Substitutions in a minibinder against cyclic pyranopterin monophosphate synthase

The target is bacterial cyclic pyranopterin monophosphate synthase.

Target sequence: MSDLTHLDESGRARMVDVGAKDDTLREAVARGEVRMRPETLQRLAAGDMPKGDVLATARIAGIMAAKRAPDLIPLCHPLLLTHVAVDARLDVATSTVQIEATVRTVGKTGVEMEALTAVSVAALTIYDMCKAIDREMQIGAIRLVRKSGGRSGDFVND

Starting binder sequence: DDDDDDDDDDDDAERLRRLILEIQLDGVSEEVLRELMEILRKSGKMGAKKFYKALKKLQKKHPELRIPGLNEEEFERRMRRR

Folding the sequences together gives this model.
Amino acid sequence: MSDLTHLDESGRARMVDVGAKDDTLREAVARGEVRMRPETLQRLAAGDMPKGDVLATARIAGIMAAKRAPDLIPLCHPLLLTHVAVDARLDVATSTVQIEATVRTVGKTGVEMEALTAVSVAALTIYDMCKAIDREMQIGAIRLVRKSGGRSGDFVND
Amino acid sequence: DDDDDDDDDDDDAERLRRLILEIQLDGVSEEVLRELMEILRKSGKMGAKKFYKALKKLQKKHPELRIPGLNEEEFERRMRRR
Repeated sequence: MSDLTHLDESGRARMVDVGAKDDTLREAVARGEVRMRPETLQRLAAGDMPKGDVLATARIAGIMAAKRAPDLIPLCHPLLLTHVAVDARLDVATSTVQIEATVRTVGKTGVEMEALTAVSVAALTIYDMCKAIDREMQIGAIRLVRKSGGRSGDFVND
Repeated sequence: DDDDDDDDDDDDAERLRRLILEIQLDGVSEEVLRELMEILRKSGKMGAKKFYKALKKLQKKHPELRIPGLNEEEFERRMRRR
């Protein structure tokens, strides 16, 4: 029974350690924007872009970037992502494309860098695809908006 | 003044663009994502029927790629009309 007692000390401490360091559902939401001239936004809204569908392409680029964040961010460790979503919408009032990434995992670390990377690469993709029409676009406001899970509690920033 | 015939192709293309924004990408491999991205890059030079056919072909090849609304019976009839 010493194996069970040792397992209970280390195993119960490991079961308590496993419970204390158990994988949890982790989510991060990041946002960013690409500001452009009203004329550029109008062309984008009309789907009148010779390089194809800009918003859908940016979504895919952001999703792929989230999955490759460890290759881009040197201290970001590989994670198995269970959900990656990137949305891009036009905001006529501010003349921007608003980008939002939601990333989830089950693990011991958060997915903030994956969400931020997704937004950043989606923004770069929009810039690249529209730059022939608008060279004055500005990528900005890239920030973590929300995270949840883990022991440090939730965070919200708009 | 009343040349509205091009409106139907523009409406179909806009519908396809909206469907693409709703694509289920969870579980889709990077290789399939790249194939989809190439279709999207070329979509500005395609008519709606050609774009629709490219998406249907990709979905048949890779069933894990779900494009909600692409298989709607009413939309399919319009895309097959001579």

All structures and effects on binding described here are computed predictions, not measurements.

Trial 1. The binder receives arginine in place of Leu25 and proline in place of Gly44, both in loops. Leu25 rests against target Ile63, while Gly44 only grazes target Met49 and Gly52. Predicted affinity is far lower than for the starting design, which is retained. The variant has no reliably modelled binding mode. A charge beside a nonpolar isoleucine or a stiffened loop could each be responsible.

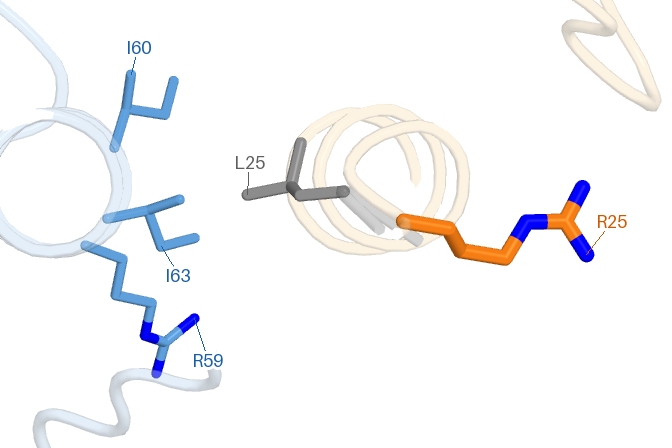
Arginine in place of binder Leu25, with the old side chain gray, the new one orange, and target Arg59, Ile60 and Ile63 blue. Only one of the repeated predictions is pictured each time, with dashes for its possible hydrogen bonds; some don't hold up in repeat predictions, and the text doesn't count them.

Trial 2. The substitutions are alanine in place of Leu21, alanine in place of Met37 and aspartate in place of Asn71. Leu21, in the binder's first helix, touches target Leu55 and Ala56 and hydrogen-bonds through its backbone to target Arg59. Met37, in the second helix, meets target Thr57 and Ile60; Asn71 has no consistent contact. The variant scores above the starting design and becomes the best design so far. Ala21 keeps only the backbone bond, Ala37 touches only target Ile60, and Asp71 still lacks a partner. These contacts do not explain the gain, and no single substitution can be credited.

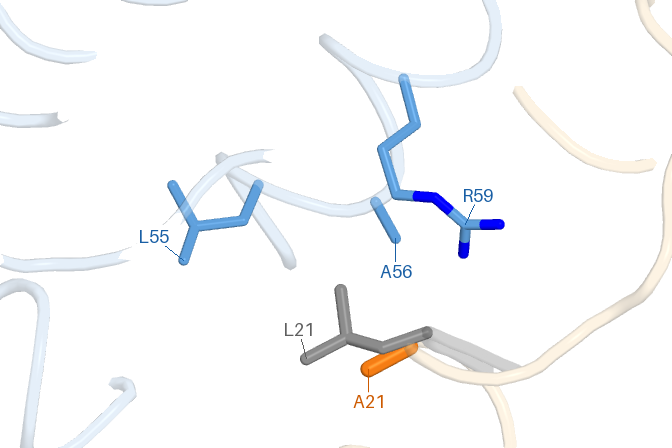
Alanine in place of binder Leu21, with target Leu55, Ala56 and Arg59.

Trial 3. Threonine is put in place of binder Ile20, which lightly brushes target Asp53, Ala56 and Arg59. Predicted affinity is essentially unchanged, and isoleucine stays. Thr20 hydrogen-bonds to target Asp53 and, through its backbone, to Arg59. The new polar bonding may only repay the cost of displacing water.

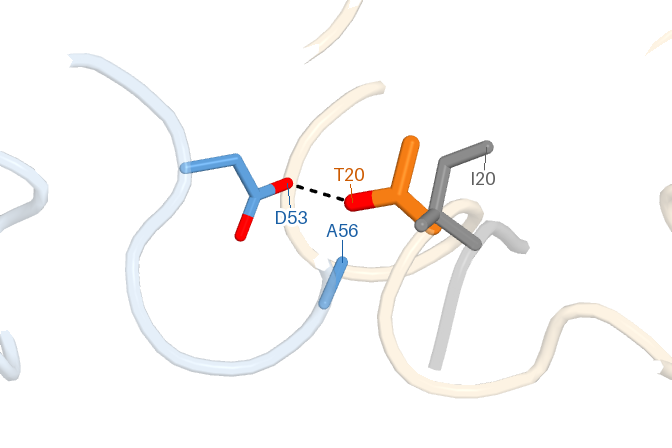
Threonine in place of binder Ile20, with target Asp53 and Ala56.

Trial 4. The binder's second helix takes phenylalanine in place of Leu33, which lies against target Ile60 and Met64. This is predicted to diminish binding greatly and is not kept. No dependable complex emerges. The site probably fits leucine closely and leaves too little room for a rigid ring.

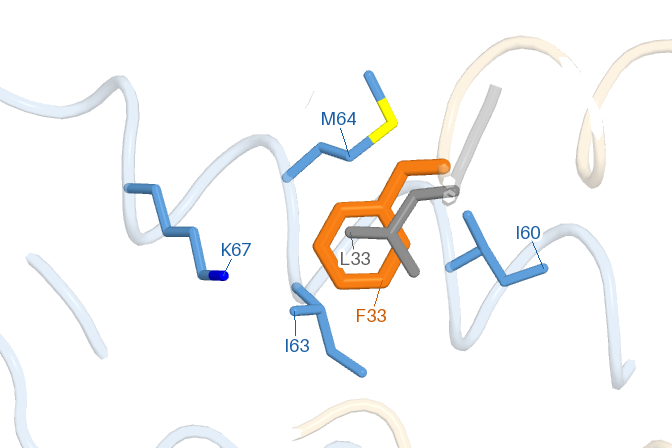
Phenylalanine in place of binder Leu33, with target Ile60, Ile63, Met64 and Lys67.

Trial 5. The binder carries proline in place of both Ala21, whose backbone bonds to target Arg59, and Leu25, which touches target Ile63. The variant scores far below the best design so far and is dropped. Its position on the target is uncertain. Proline restricts the backbone and lacks an amide hydrogen, so either substitution might distort the end of the first helix or the following loop.

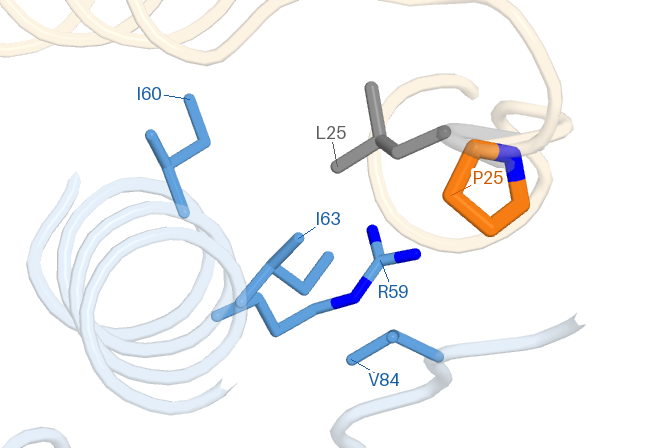
Proline in place of binder Leu25, overlaid on the earlier design's pose, with target Arg59, Ile60, Ile63 and Val84.

Trial 6. The only substitution is glycine in place of Leu25, the binder loop residue resting on target Ile63. The modelled interaction gets weaker, so leucine is retained. The new contacts cannot be assigned with confidence. Removing the side chain probably costs a hydrophobic contact and leaves the loop more flexible.

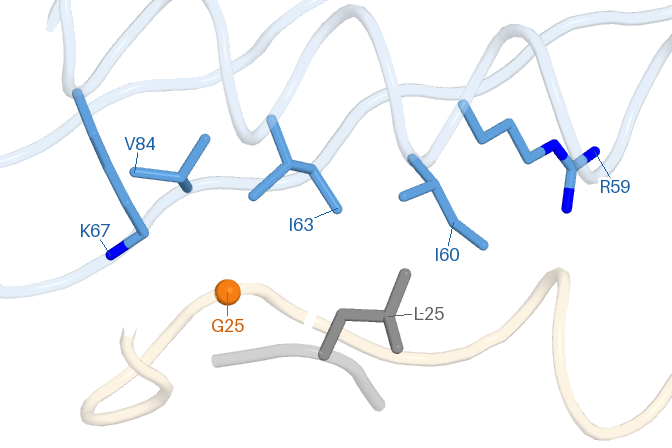
Glycine in place of binder Leu25, with target Arg59, Ile60, Ile63, Lys67 and Val84.

Trial 7. Glycine is put in place of binder Ala21, whose contact is a backbone hydrogen bond to target Arg59. The variant scores about level with the best design so far and is not adopted. Gly21 makes the same bond, suggesting that the backbone matters more here than alanine's methyl group.

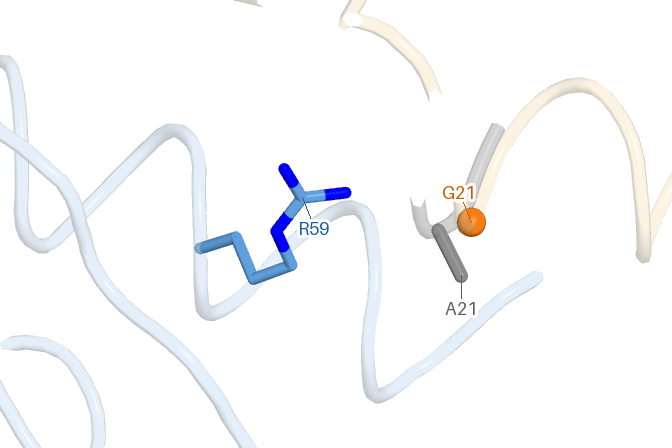
Glycine in place of binder Ala21, with target Arg59.

Trial 8. The binder's second helix receives methionine in place of Leu36, which touches target Ile60. Predicted affinity stays about the same, and leucine remains. Met36 also meets Ile60, and binder Arg17 comes to rest against target Asp53. A flexible nonpolar side chain of similar size appears to serve equally well.

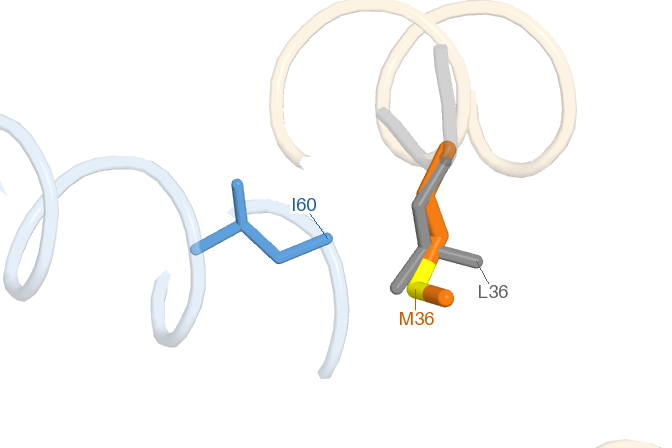
Methionine in place of binder Leu36, with target Ile60.

Trial 9. Phenylalanine is put in place of binder Leu25, which contacts target Ile63. The substitution is predicted to boost binding and is carried forward. Phe25 reaches both Ile60 and Ile63 on the target helix, so the larger ring probably buries more of this hydrophobic surface. The loop seems to have room for a ring where binder position 33 does not.

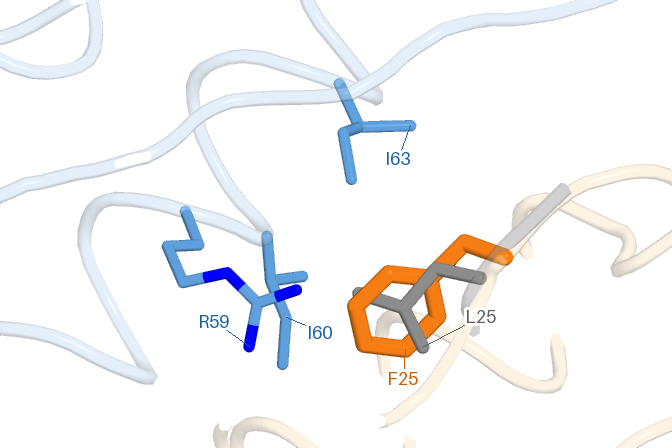
Phenylalanine in place of binder Leu25, with target Arg59, Ile60 and Ile63.

Trial 10. The binder's second helix takes arginine in place of Leu40, which lies against target Asp53 and Ala56 and shares a backbone-to-backbone hydrogen bond with Asp53. The variant is expected to be a much weaker binder and is discarded. No bound arrangement is predicted with confidence. Although an aspartate is nearby, a long charged side chain probably suits the space beside target Ala56 poorly.

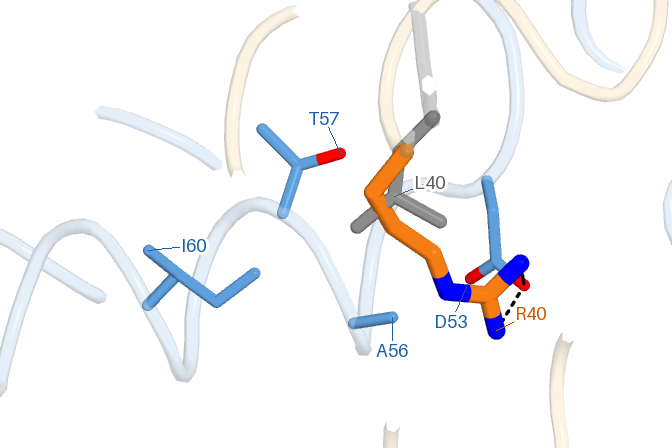
Arginine in place of binder Leu40, with target Asp53, Ala56, Thr57 and Ile60.

Trial 11. The binder receives glycine in place of Ile20, alanine in place of Phe25 and glutamine in place of Ala37. The Ile20 backbone bonds to target Arg59, Phe25 covers target Ile60 and Ile63, and Ala37 also touches Ile60. Predicted affinity is far lower, and none of the three is kept. The variant cannot be placed reliably on the target. Loss of the ring is a plausible cause, but glycine in a helix and a polar amide beside Ile60 could also contribute.

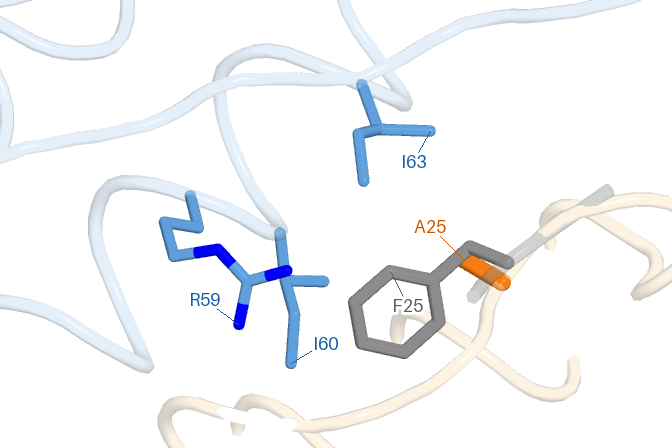
Alanine in place of binder Phe25, with target Arg59, Ile60 and Ile63.

Trial 12. The binder's third helix takes tyrosine in place of Phe51, which has no consistent target contact. The modelled interaction gets stronger, making this the best design so far. Tyr51 just reaches target Asp53, and binder Arg17 gains a hydrogen bond to the backbone of target Ala46. The added hydroxyl may suit this polar edge or subtly shift the binder's helices, though so light a contact leaves the reason uncertain.

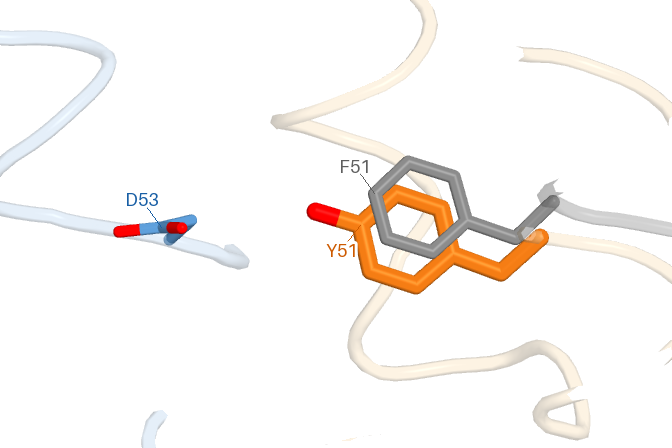
Tyrosine in place of binder Phe51, with target Asp53.

Trial 13. Asparagine is put in place of binder Phe25, which spans target Ile60 and Ile63. The variant scores far below the best design so far, and phenylalanine stays. Asn25 touches only Ile63. Elsewhere, binder Arg17 loses its bond to target Ala46, binder Ile23 loses its backbone bond to target Arg59, and binder Asp26 no longer rests against target His83. A large nonpolar residue at position 25 thus appears to help hold other contacts in register.

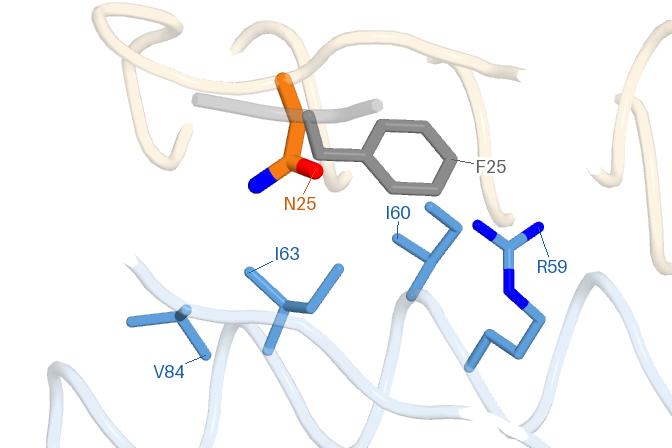
Asparagine in place of binder Phe25, with target Arg59, Ile60, Ile63 and Val84.

Trial 14. The binder's second helix receives aspartate in place of Glu30 and valine in place of Ala37. Glu30 touches target Met64 and forms a salt bridge with target Arg68, while Ala37 meets target Ile60. Together the substitutions are predicted to boost binding, and both are carried forward. Asp30 keeps the earlier contacts and adds a salt bridge to target Lys67, and Val37 stays on Ile60. Better charge pairing or fuller hydrophobic packing could account for the gain; the trial does not separate them.

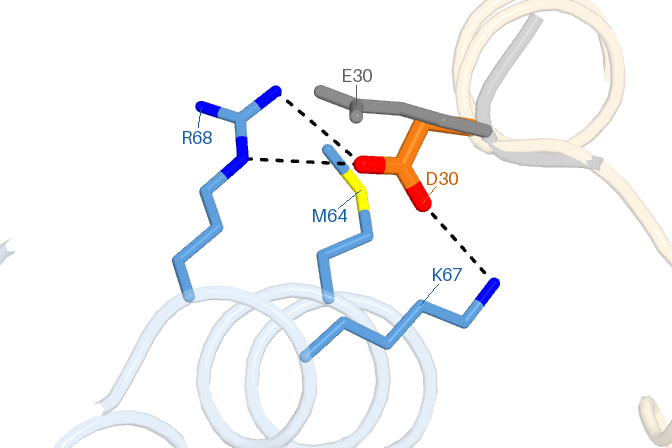
Aspartate in place of binder Glu30, with target Met64, Lys67 and Arg68.

Trial 15. The binder carries leucine in place of Asp30, phenylalanine in place of Leu33 and lysine in place of Leu40. Asp30 touches target Met64 and pairs with target Lys67 and Arg68. Leu33 lies on target Ile60 and Met64, and Leu40 on target Asp53 and Ala56, with a backbone bond to Asp53. The modelled interaction gets much weaker, and the variant is set aside. Its binding geometry is unresolved. Phe33 is unfavorable alone in trial 4, and lost salt bridges or a charge at position 40 may add to that cost.

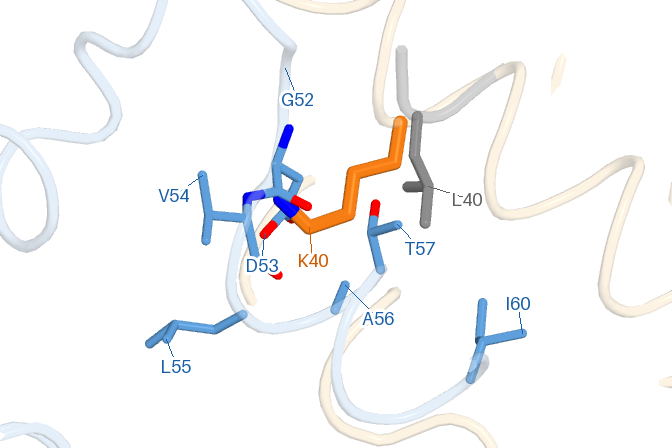
Lysine in place of binder Leu40, overlaid on the earlier design's pose, with target residues including Asp53, Ala56, Thr57 and Ile60.

Trial 16. The binder's second helix takes tryptophan in place of Arg41, which grazes Lys51 and Gly52 in a target loop. Predicted affinity is little changed, and the substitution is not kept. Trp41 settles against target Lys51, but this contact may be too exposed to add much.

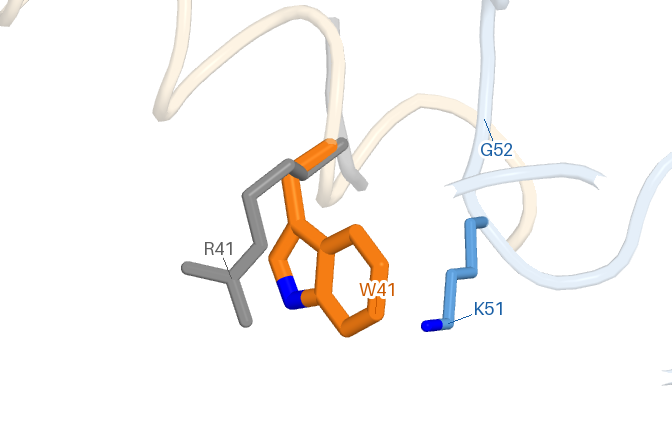
Tryptophan in place of binder Arg41, with target Lys51 and Gly52.

Trial 17. Glutamate is put in place of binder Arg41, reversing the charge of a residue in light contact with target Lys51 and Gly52. The variant scores on a par with the best design so far, which stands. Glu41 brushes the same residues without forming a salt bridge, suggesting that the sign of the charge matters little here.

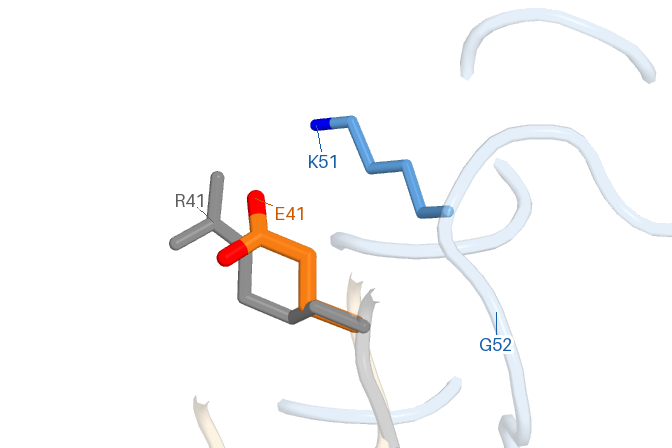
Glutamate in place of binder Arg41, with target Lys51 and Gly52.

Trial 18. The binder receives histidine in place of Ala13 and methionine in place of Arg41. Ala13, in the first helix, has no consistent target contact, and Arg41 skims target Lys51 and Gly52. The variant is expected to be a stronger binder, and both substitutions are kept. His13 still has no regular partner, Met41 lightly touches target Lys51, Gly52, Thr57 and Met129, and binder Arg17 gains a hydrogen bond to the backbone of target Ala45. Methionine's additional contacts or a shift in the first helix may help, but neither substitution is tested alone.

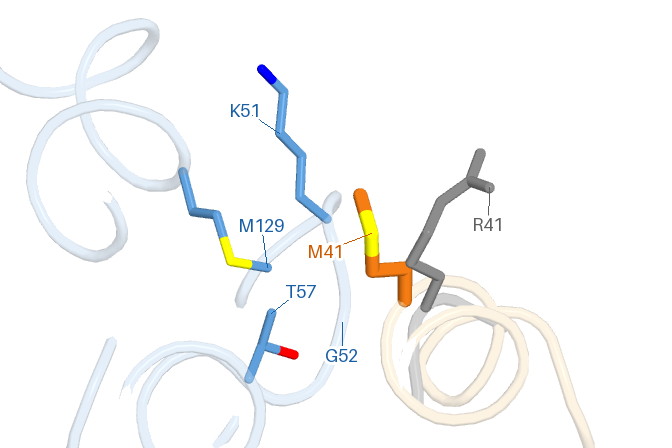
Methionine in place of binder Arg41, with target Lys51, Gly52, Thr57 and Met129.

Trial 19. The binder's third helix takes arginine in place of Lys53, which makes no persistent contact with the target. The modelled interaction is about as strong as before, and lysine is retained. Arg53 likewise finds no partner, which probably explains why exchanging these basic residues has so little effect.

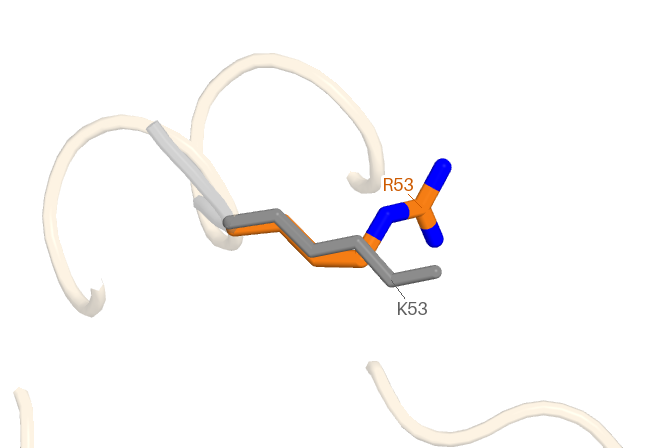
Arginine in place of binder Lys53, with no target residue near enough to be drawn.

The best design overall comes from trial 18. It has a confidently modelled interface and far higher predicted affinity than the starting design, from which it differs by His13, Ala21, Phe25, Asp30, Val37, Met41, Tyr51 and Asp71.

Final binder sequence: DDDDDDDDDDDDHERLRRLIAEIQFDGVSDEVLRELVEILMKSGKMGAKKYYKALKKLQKKHPELRIPGLDEEEFERRMRRR

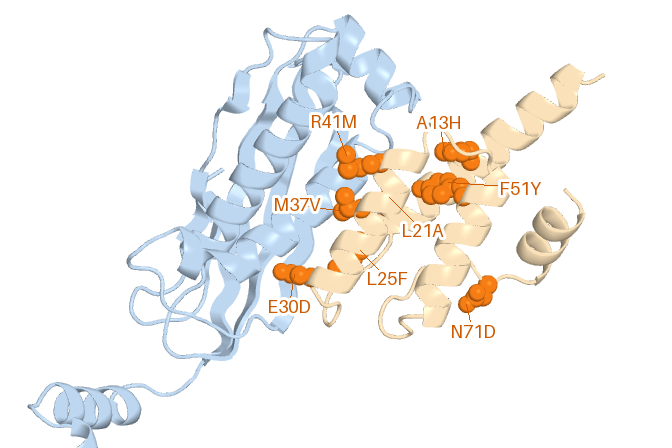
The whole final complex, with the target pale blue, the binder pale orange and side chains that differ from the start as orange spheres.

The predictions favor a binder that covers the target's nonpolar helical face at Ala56, Ile60, Ile63 and Met64 with closely fitting hydrophobic side chains. Binder position 25 does best with phenylalanine among the residues tried, positions 33 and 40 favor leucine, and position 36 accepts leucine or methionine. A compact valine at 37 and an aspartate at 30, facing target Lys67 and Arg68, are favored as a pair.

Around this core, the modelled interface includes backbone hydrogen bonds from binder residues 20, 21 and 23 to target Arg59, from 28 to target Lys67 and from 40 to target Asp53, and a small side chain suffices at 21. Binder Asp26 bonds to target His83 and Val84, and binder Arg17 to target Ala45. At the edge, tyrosine is favored over phenylalanine at binder position 51, while position 41 tolerates varied chemistry, with methionine favored in combination with His13.

The predictions argue against a very small or polar residue at binder position 25, phenylalanine at 33 and a positive charge at 40. Prolines near the interface also appear unfavorable, although they are tested only alongside other substitutions.